# An antibody Fv against a bacterial XRE family transcriptional regulator

The target is a bacterial transcriptional regulator of the XRE family, and the binder is an antibody Fv.

Target sequence: MPTSKRPASDARKVFGIRLREARWERDLTLEDVAEKADMNWSYIAQVERGERNVSIDNLAALADAVDMALPDLLQPLPAGTDDQKTQAVSKKKKQTNG

Starting design: VH: QVQLQESGPGLVAPSQSLSITCTVSGFSLTSYDVNWVRQPPGKGLEWLGMIEEDGYTSYNSALKSRLSISKDNSKSQVFLKMNSLHTDDTARYYCARGAPGRMDYWGQGTTLTVSS VL: DIVLTQSPASLSASVGETVTITCRASGNVLSLLAWYQQKQGKSPQLLVYSASKLADGVPSRFSGSGSGTQYSLKINSLQPEDFGSYYCQHYFGYVYTFGGGTKLEIK

The predicted pose of the binder on its target:
């Protein structure tokens, strides 16, 4: 339930996309990351989709699980990617929920 | 051994609905996503959509109003439904395992003909 | 949606030649790009993923390269079993697309 007082930030989407990219580059399943991060794999799927408000400690654990520094998973996405067009910033088709 | 097998009606009339089942073995539907891809005769591959490990679905934007993907993890089955069929929907329909994102194992496909 | 434009749409080459097929994306896909081979009458088979990683069992004469919006598949020392169709596919984000395909015919 994202909405107490603050809408979901673009940072959730950026981290989620970057986390999934890093996981895929390393041929890790969601279960592999879940084991390393001591988290539920379905929760990680939702994090990758930008659907969760993730604590900084959990962001750090996920970065470690995919062998990345946390700042690298927060790098802005390149201009003109389709995921930027689906963010709440301009127009779109909102976030989808599984 | 990873296997996927599509099963569908073969022939359907225009305006009717398609239902195709993908039965999988050798992996769990909670560990891998499954993609649907079609190929009209003599033409290229077209991604239709996918269902992720936790049940999240995503669809080809041009077709999404007509598509529905679901699964039954306990039966190792993934289902594709497509409404309001046109003759242009005549194609071979594949399911493929996402590993993830890329499709490393494919079924042999099942042919759908949409004709009156 | 990201559109993938493959070129050429078809080509003919002799056994032993080296060929290159290109795939251009309408937006950055962050190297989340795969290549598939489809022989006539068969299902597609994964050749390359992450732009440059060979799938298991794929001969080393295949190689992928590229980043951002520009990607290539190279086949060195073309063999008779390499004829067929080749497709690129991106898996960036949650809506994927295939390129239009390249038909490779062996002279």
């Amino acid at each position: 339930m994202p909405t107490s007082k603050r809408p979901a930030s673009d940072a959730r989407k950026v981290f989620g996309i970057r986390l999934r990219e890093a996981r895929w580059e390393r041929d890790l399943t969601l279960e592999d990351v879940a084991e390393k991060a001591d988290m539920n794999w379905s929760y990680i799927a939702q994090v990758e989709r930008g659907e969760r408000n993730v604590s900084i400690d959990n962001l750090a654990a996920l970065a470690d699980a995919v062998d990345m520094a946390l700042p690298d998973l927060l790098q802005p996405l390149p201009a003109g990617t389709d995921d930027q067009k689906t963010q709440a910033v301009s127009k779109k088709k909102k976030q989808t929920n599984g | 051994q990873v296997q996927l097998q599509e099963s569908g009606p073969g022939l359907v009339a225009p305006s009717q609905s398609l239902s195709i089942t993908c039965t999988v073995s050798g992996f769990s539907l909670t560990s891998y996503d499954v993609n649907w891809v079609r190929q009209p005769p003599g033409k290229g591959l077209e991604w239709l959509g996918m269902i992720e490990e936790d049940g999240y679905t995503s669809y080809n934007s041009a077709l999404k109003s007509r598509l529905s993907i679901s699964k039954d993890n306990s039966k190792s089955q993934v289902f594709l439904k497509m409404n309001s069929l046109h003759t242009d929907d005549t194609a071979r329909y594949y399911c493929a395992r996402g590993a993830p994102g890329r499709m490393d194992y494919w079924g042999q496909g099942t042919t759908l003909t949409v004709s009156s | 949606d990201i559109v993938l434009t493959q070129s050429p749409a078809s080509l003919s080459a002799s056994v032993g030649e080296t060929v290159t097929i290109t795939c251009r994306a309408s937006g950055n896909v962050l190297s989340l790009l795969a290549w598939y081979q489809q022989k006539q009458g068969k299902s597609p088979q994964l050749l390359v993923y992450s732009a440059s990683k060979l799938a298991d069992g794929v001969p080393s004469r295949f190689s992928g390269s590229g980043s951002g919006t520009q990607y290539s598949l190279k086949i060195n020392s073309l063999q008779p079993e390499d004829f067929g169709s080749y497709y690129c596919q991106h898996y960036f984000g949650y809506v994927y697309t295939f390129g239009g395909g390249t038909k490779l015919e062996i002279k």

All structures and effects described here come from computation, and none has been measured. Binder residues carry the prefix H: (heavy chain) or L: (light chain), while target residues have none. Numbering is sequential along each chain and follows no antibody scheme.

The starting design sits across the target's helices and adjoining loops. In CDR-H2, H:Glu52 and H:Asp54 form salt bridges with Arg49, and H:Glu53 lies against Leu30 and Trp41. CDR-H3 reaches Trp24 and Asp27. The light chain also covers Trp24, pairs L:Lys53 with Glu25, and extends to Ile17, Arg20 and the loop from Pro78 to Asp83. Each mutant is compared with the parent, meaning the best design up to that point.

1. The swap of L:tyrosine 94 to glutamine is predicted to destabilize the complex greatly. In the parent, this CDR-L3 tyrosine rests against Arg20 and Arg49 and hydrogen bonds to the backbone of Glu48 and Arg49. The mutant has no reliable pose. Glutamine can form hydrogen bonds, but it may lack the reach and broad surface that this site requires.

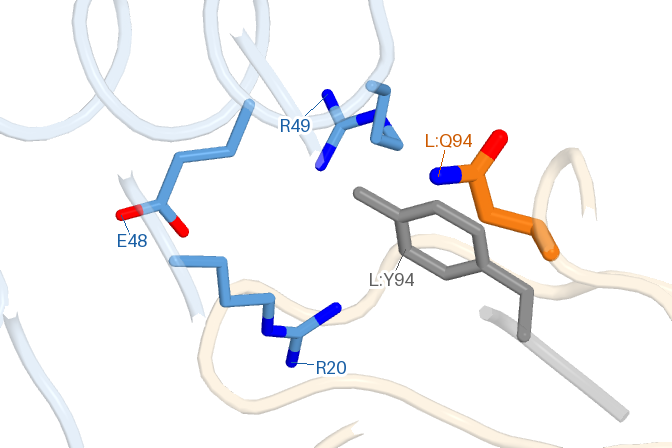
L:Tyrosine 94 to glutamine beside Arg20, Glu48 and Arg49, with the old side chain gray, the new one orange and target residues blue. Throughout, dashed lines are the polar contacts of just the one model drawn; the text follows the consensus of the predictions, so the two can differ.

2. With H:glutamate 53 changed to isoleucine, predicted affinity is much lower. The glutamate lies against Leu30 and Trp41, which might seem to invite a hydrophobic residue, yet the mutant cannot be placed with confidence. A branched side chain with no polar tip may be a poor fit here.

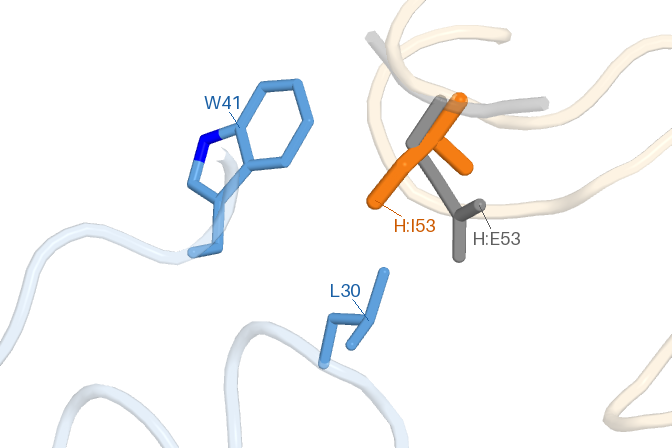
H:Glutamate 53 to isoleucine, with Leu30 and Trp41.

3. Changing L:phenylalanine 92 to tryptophan is predicted to destabilize the complex severely. The CDR-L3 phenyl ring fits against Ile17, Thr81 and Asp83, where a helix meets a loop. No dependable pose emerges with tryptophan, whose fused rings are probably too wide for the space.

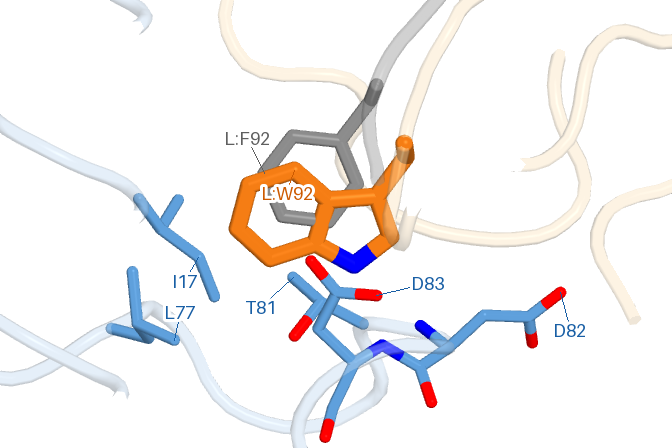
L:Phenylalanine 92 to tryptophan, overlaid on the parent's pose near Ile17, Thr81 and Asp83.

4. For H:arginine 102 to histidine, predicted affinity falls sharply. The arginine forms a salt bridge from CDR-H3 to Asp27, and the mutant's position on the target is uncertain. Histidine is shorter and mostly uncharged at neutral pH, so it is unlikely to maintain that pairing.

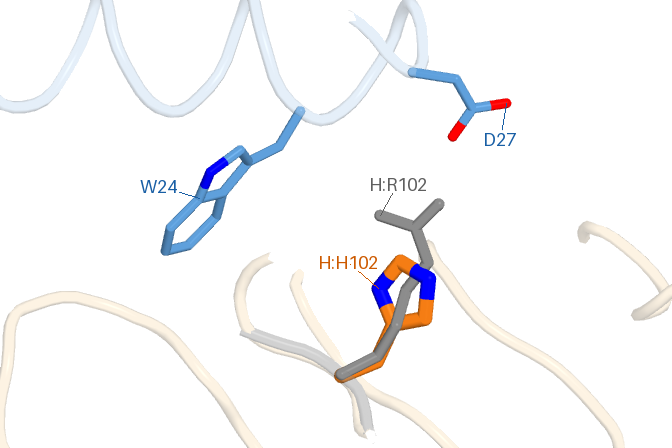
H:Arginine 102 to histidine, overlaid on the parent's pose with Trp24 and Asp27.

5. The swap of H:proline 100 to isoleucine gives much lower predicted affinity. Proline presses on Trp24 from CDR-H3, whereas the mutant yields no trustworthy pose. Isoleucine is also nonpolar, but its branch at the beta carbon may crowd the loop or the tryptophan.

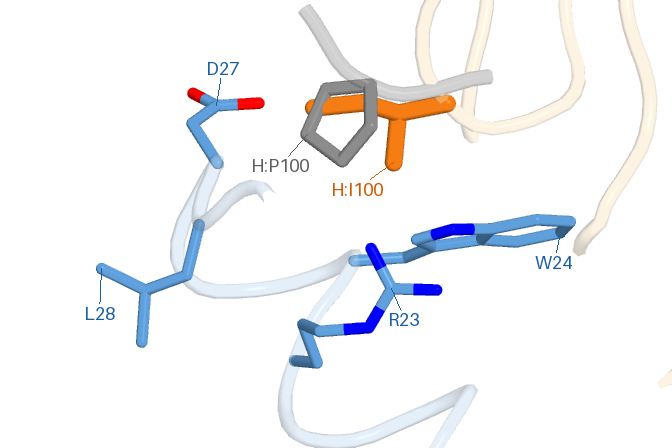
H:Proline 100 to isoleucine, with Arg23, Trp24, Asp27 and Leu28.

6. Changing L:tyrosine 94 to glutamate is predicted to destabilize the complex strongly. An acid might be expected to suit Arg20 and Arg49, against which the tyrosine lies, but no convincing pose results. As with glutamine, the side chain may be too short to replace the ring and its hydrogen bonds to the target backbone.

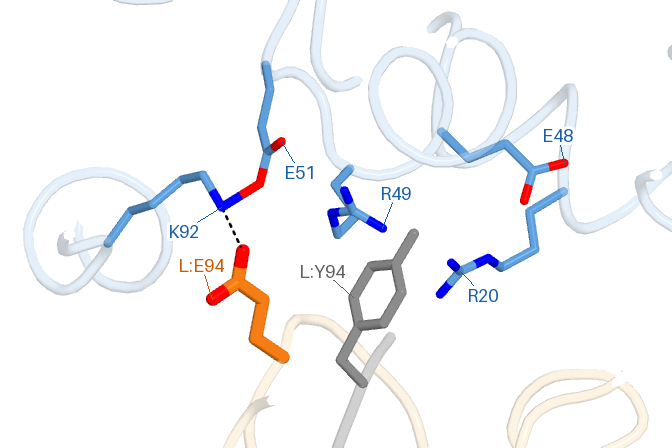
L:Tyrosine 94 to glutamate, with Arg20, Glu48, Arg49 and Glu51.

7. With H:glutamate 53 changed to arginine, predicted affinity is essentially unchanged. Arginine keeps the Trp41 contact, leaves Leu30 and forms a salt bridge with Glu31. However, the pose shifts, breaking the H:Ser31 hydrogen bond to Glu31, the H:Arg102 bridge to Asp27 and the packing of L:Ile2 on Asp82. Gains and losses appear to cancel, and the starting design remains the parent.

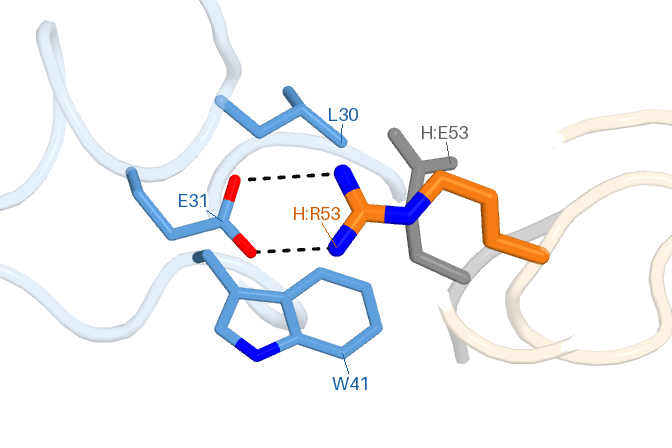
H:Glutamate 53 to arginine, with Leu30, Glu31 and Trp41.

8. The swap of H:proline 100 to leucine is predicted to stabilize the complex. Leucine retains the contact with Trp24 and extends to Asp27, although H:Glu53 loses touch with Leu30. It branches farther from the backbone than isoleucine, which may let it cover more surface without crowding. This mutant becomes the parent.

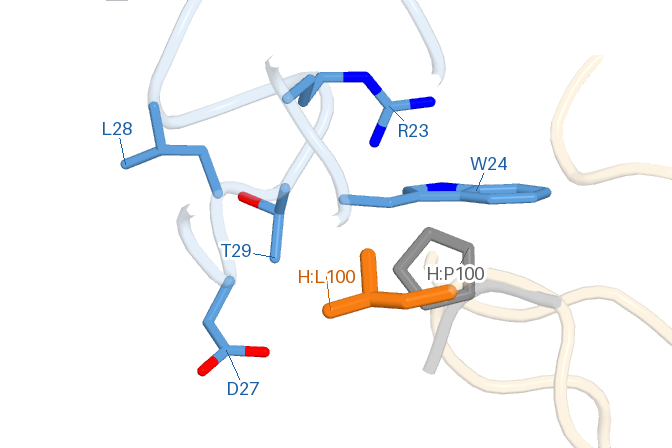
H:Proline 100 to leucine, with Trp24, Asp27, Leu28 and Thr29.

9. For L:tyrosine 96 to threonine, predicted affinity is far lower. This CDR-L3 tyrosine only grazes Arg20 and Trp24, so its target contacts do not explain why the mutant lacks a reliable pose. The ring may instead support the neighboring binder loops.

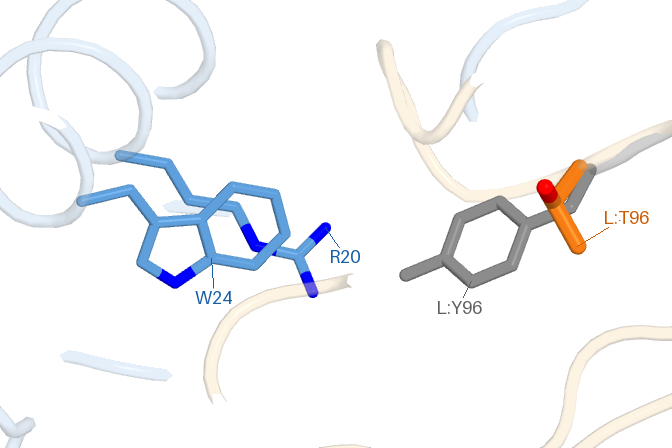
L:Tyrosine 96 to threonine, overlaid on the parent's pose with Arg20 and Trp24.

10. Changing H:glycine 101 to leucine is predicted to destabilize the complex greatly. The glycine makes only glancing contact with Trp24, and the mutant cannot be positioned with any certainty. CDR-H3 may have no room for a side chain here, or may need a backbone conformation that favors glycine.

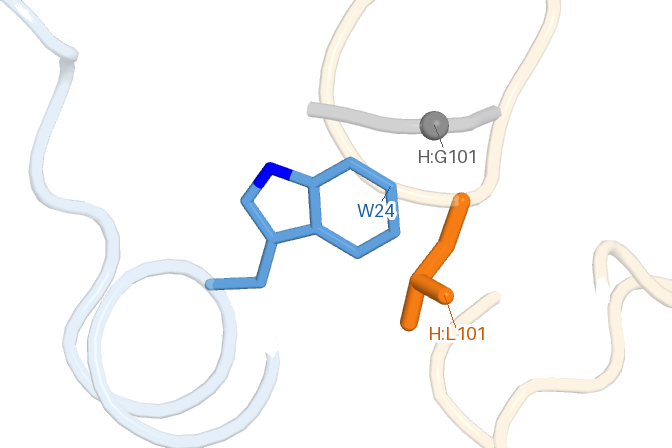
H:Glycine 101 to leucine, overlaid on the parent's pose beside Trp24.

11. The swap of L:phenylalanine 92 to tyrosine leaves predicted affinity about the same. The ring stays on Ile17 but no longer packs on Thr81. The site seems to accept an added hydroxyl more readily than the width of tryptophan, and the parent keeps phenylalanine.

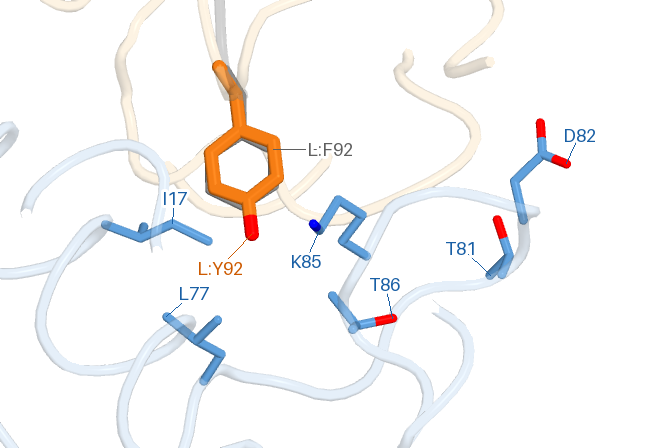
L:Phenylalanine 92 to tyrosine, with Ile17, Leu77, Thr81 and Asp82.

12. With H:serine 58 changed to aspartate, predicted affinity is lower. Neither residue makes lasting contact with the target from this CDR-H2 position. The pose shifts, returning H:Glu53 to Leu30 but breaking the hydrogen bond from the L:Gly93 backbone to Arg20. The cost therefore appears to be indirect.

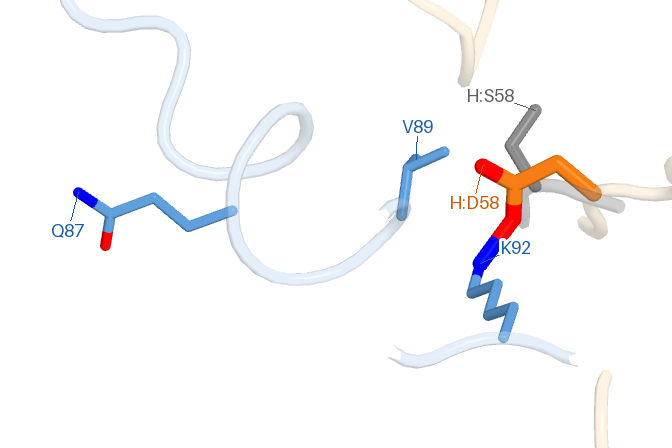
H:Serine 58 to aspartate, with Gln87, Val89 and Lys92.

13. Changing H:glutamate 53 to glutamine is predicted to stabilize the complex greatly. Glutamine keeps the packing on Trp41 and adds a hydrogen bond to Glu31. The amide probably turns repulsion between acids into a favorable pairing while preserving the side chain's shape. Isoleucine offers no such donor, and arginine reaches Glu31 only with a shift in pose. This mutant, which also carries H:Leu100, becomes the parent.

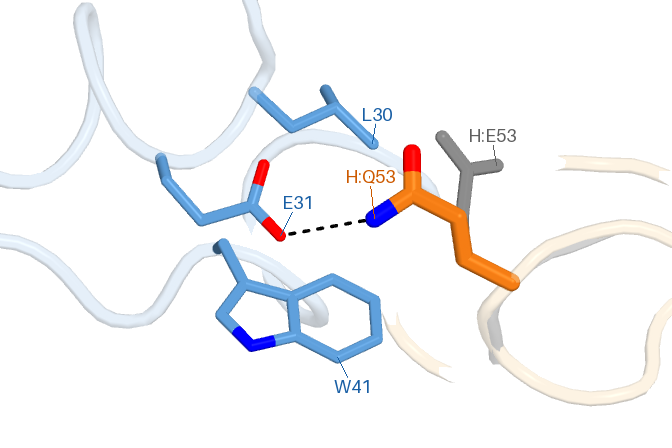
H:Glutamate 53 to glutamine, with Leu30, Glu31 and Trp41.

14. The swap of H:leucine 100 to valine lowers predicted affinity. Valine still touches Trp24 and Asp27, and in a shifted pose L:Asn28 gains contact with Pro78 and L:Leu32 with Glu21. These contacts alone do not explain the decline. Valine shares isoleucine's beta branch, which again suggests that this shape fits less well than leucine.

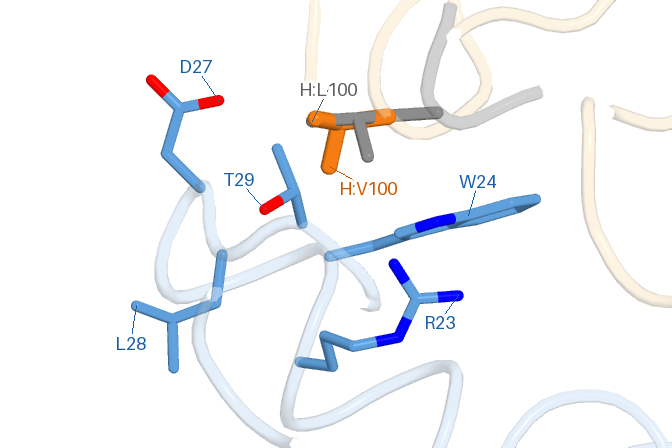
H:Leucine 100 to valine, with Trp24, Asp27, Leu28 and Thr29.

15. For L:tyrosine 91 to leucine, predicted affinity is higher. Both side chains lie against Trp24, but with leucine the backbone at this CDR-L3 position also hydrogen bonds to Arg20, and L:Asn28 gains contact with Pro78. The smaller side chain may allow the loop to settle more snugly. The swap joins H:Gln53 and H:Leu100 in the new parent.

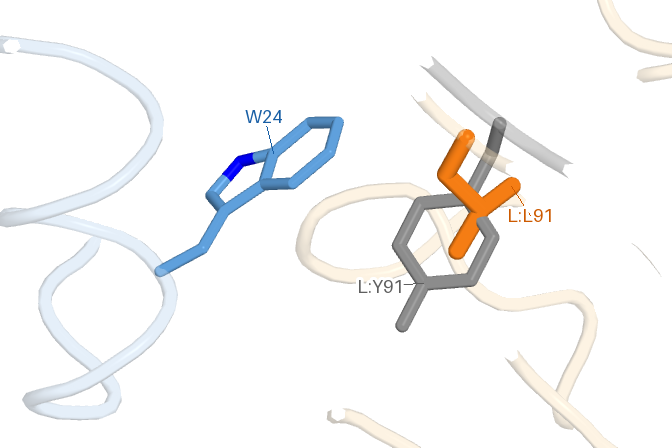
L:Tyrosine 91 to leucine, beside Trp24.

16. Changing L:tyrosine 94 to arginine has little effect on predicted affinity. Arginine preserves the packing on Arg49 and the hydrogen bond to the Glu48 backbone, despite bringing positive charge close to Arg20 and Arg49. Packing on Arg20 and a main-chain hydrogen bond to Asp83 are lost, as is the contact of H:Gln53 with Leu30. Although glutamine and glutamate were tried in an earlier parent, the comparison suggests that reach and a flat, hydrogen-donating end matter more than charge. The parent keeps tyrosine.

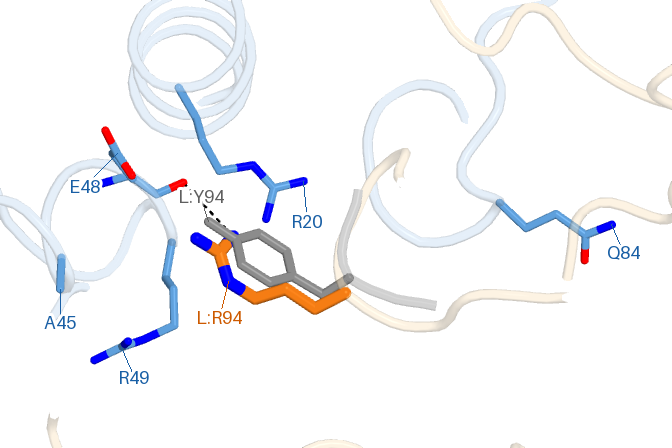
L:Tyrosine 94 to arginine, with Arg20, Ala45, Glu48 and Arg49.

17. With L:valine 95 changed to threonine, predicted affinity hardly moves. The CDR-L3 valine just brushes Asp83, and the similarly shaped threonine makes no persistent target contact. The pose shifts and L:Tyr96 gains a hydrogen bond to Arg20, without a net benefit, so the parent stands.

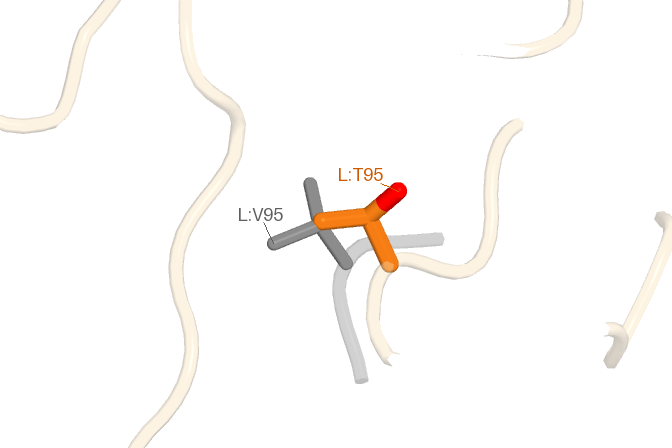
L:Valine 95 to threonine, with no target residue close enough to be drawn.

18. The swap of H:glutamine 53 to glutamate is predicted to destabilize the complex greatly. The pose shifts, and the side chain keeps Trp41 but loses both Leu30 and the hydrogen bond to Glu31. This reversal supports the inference that a donor suits Glu31 far better than another acid.

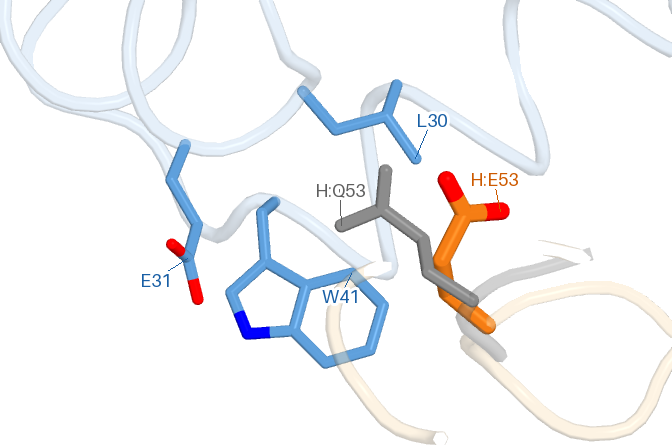
H:Glutamine 53 to glutamate, with Leu30, Glu31 and Trp41.

The best design overall is mutant 15, which combines H:glutamate 53 to glutamine, H:proline 100 to leucine and L:tyrosine 91 to leucine. Its interface is modelled with confidence, and its predicted affinity is much higher than that of the starting design.

Final design: VH: QVQLQESGPGLVAPSQSLSITCTVSGFSLTSYDVNWVRQPPGKGLEWLGMIEQDGYTSYNSALKSRLSISKDNSKSQVFLKMNSLHTDDTARYYCARGALGRMDYWGQGTTLTVSS VL: DIVLTQSPASLSASVGETVTITCRASGNVLSLLAWYQQKQGKSPQLLVYSASKLADGVPSRFSGSGSGTQYSLKINSLQPEDFGSYYCQHLFGYVYTFGGGTKLEIK

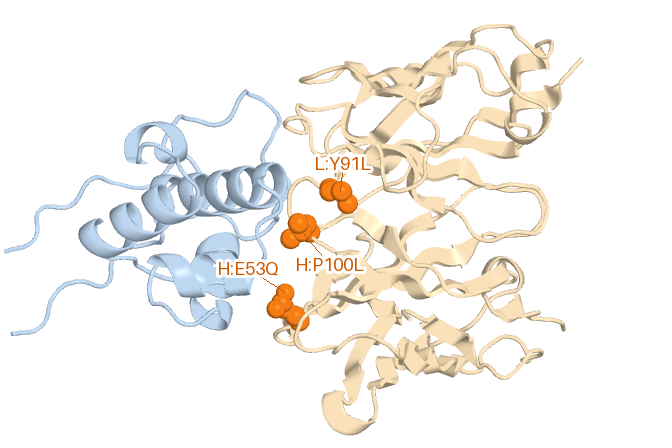
The whole final complex, with the target pale blue, the binder pale orange and side chains that differ from the start as orange spheres.

Against this target, the predictions favor a neutral hydrogen-bond donor, H:Gln53, that lies on Leu30 and Trp41 while reaching Glu31. Around Trp24 they favor leucine at both H:100 and L:91, with H:Arg102 pairing with nearby Asp27. Ile17 is suited by a single aromatic ring at L:92. The site at Arg20, Glu48 and Arg49 takes a long side chain with a flat, hydrogen-donating end at L:94, either tyrosine or arginine. The modelled interface also retains salt bridges from H:Glu52 and H:Asp54 to Arg49 and from L:Lys53 to Glu25, although those positions were not varied.

The predictions disfavor glutamate or isoleucine at H:53, beta-branched residues at H:100, histidine at H:102, tryptophan at L:92, and glutamine or glutamate at L:94. They also favor keeping H:Gly101, L:Tyr96 and H:Ser58, where the swaps tried lower predicted affinity even though these residues have little or no contact with the target.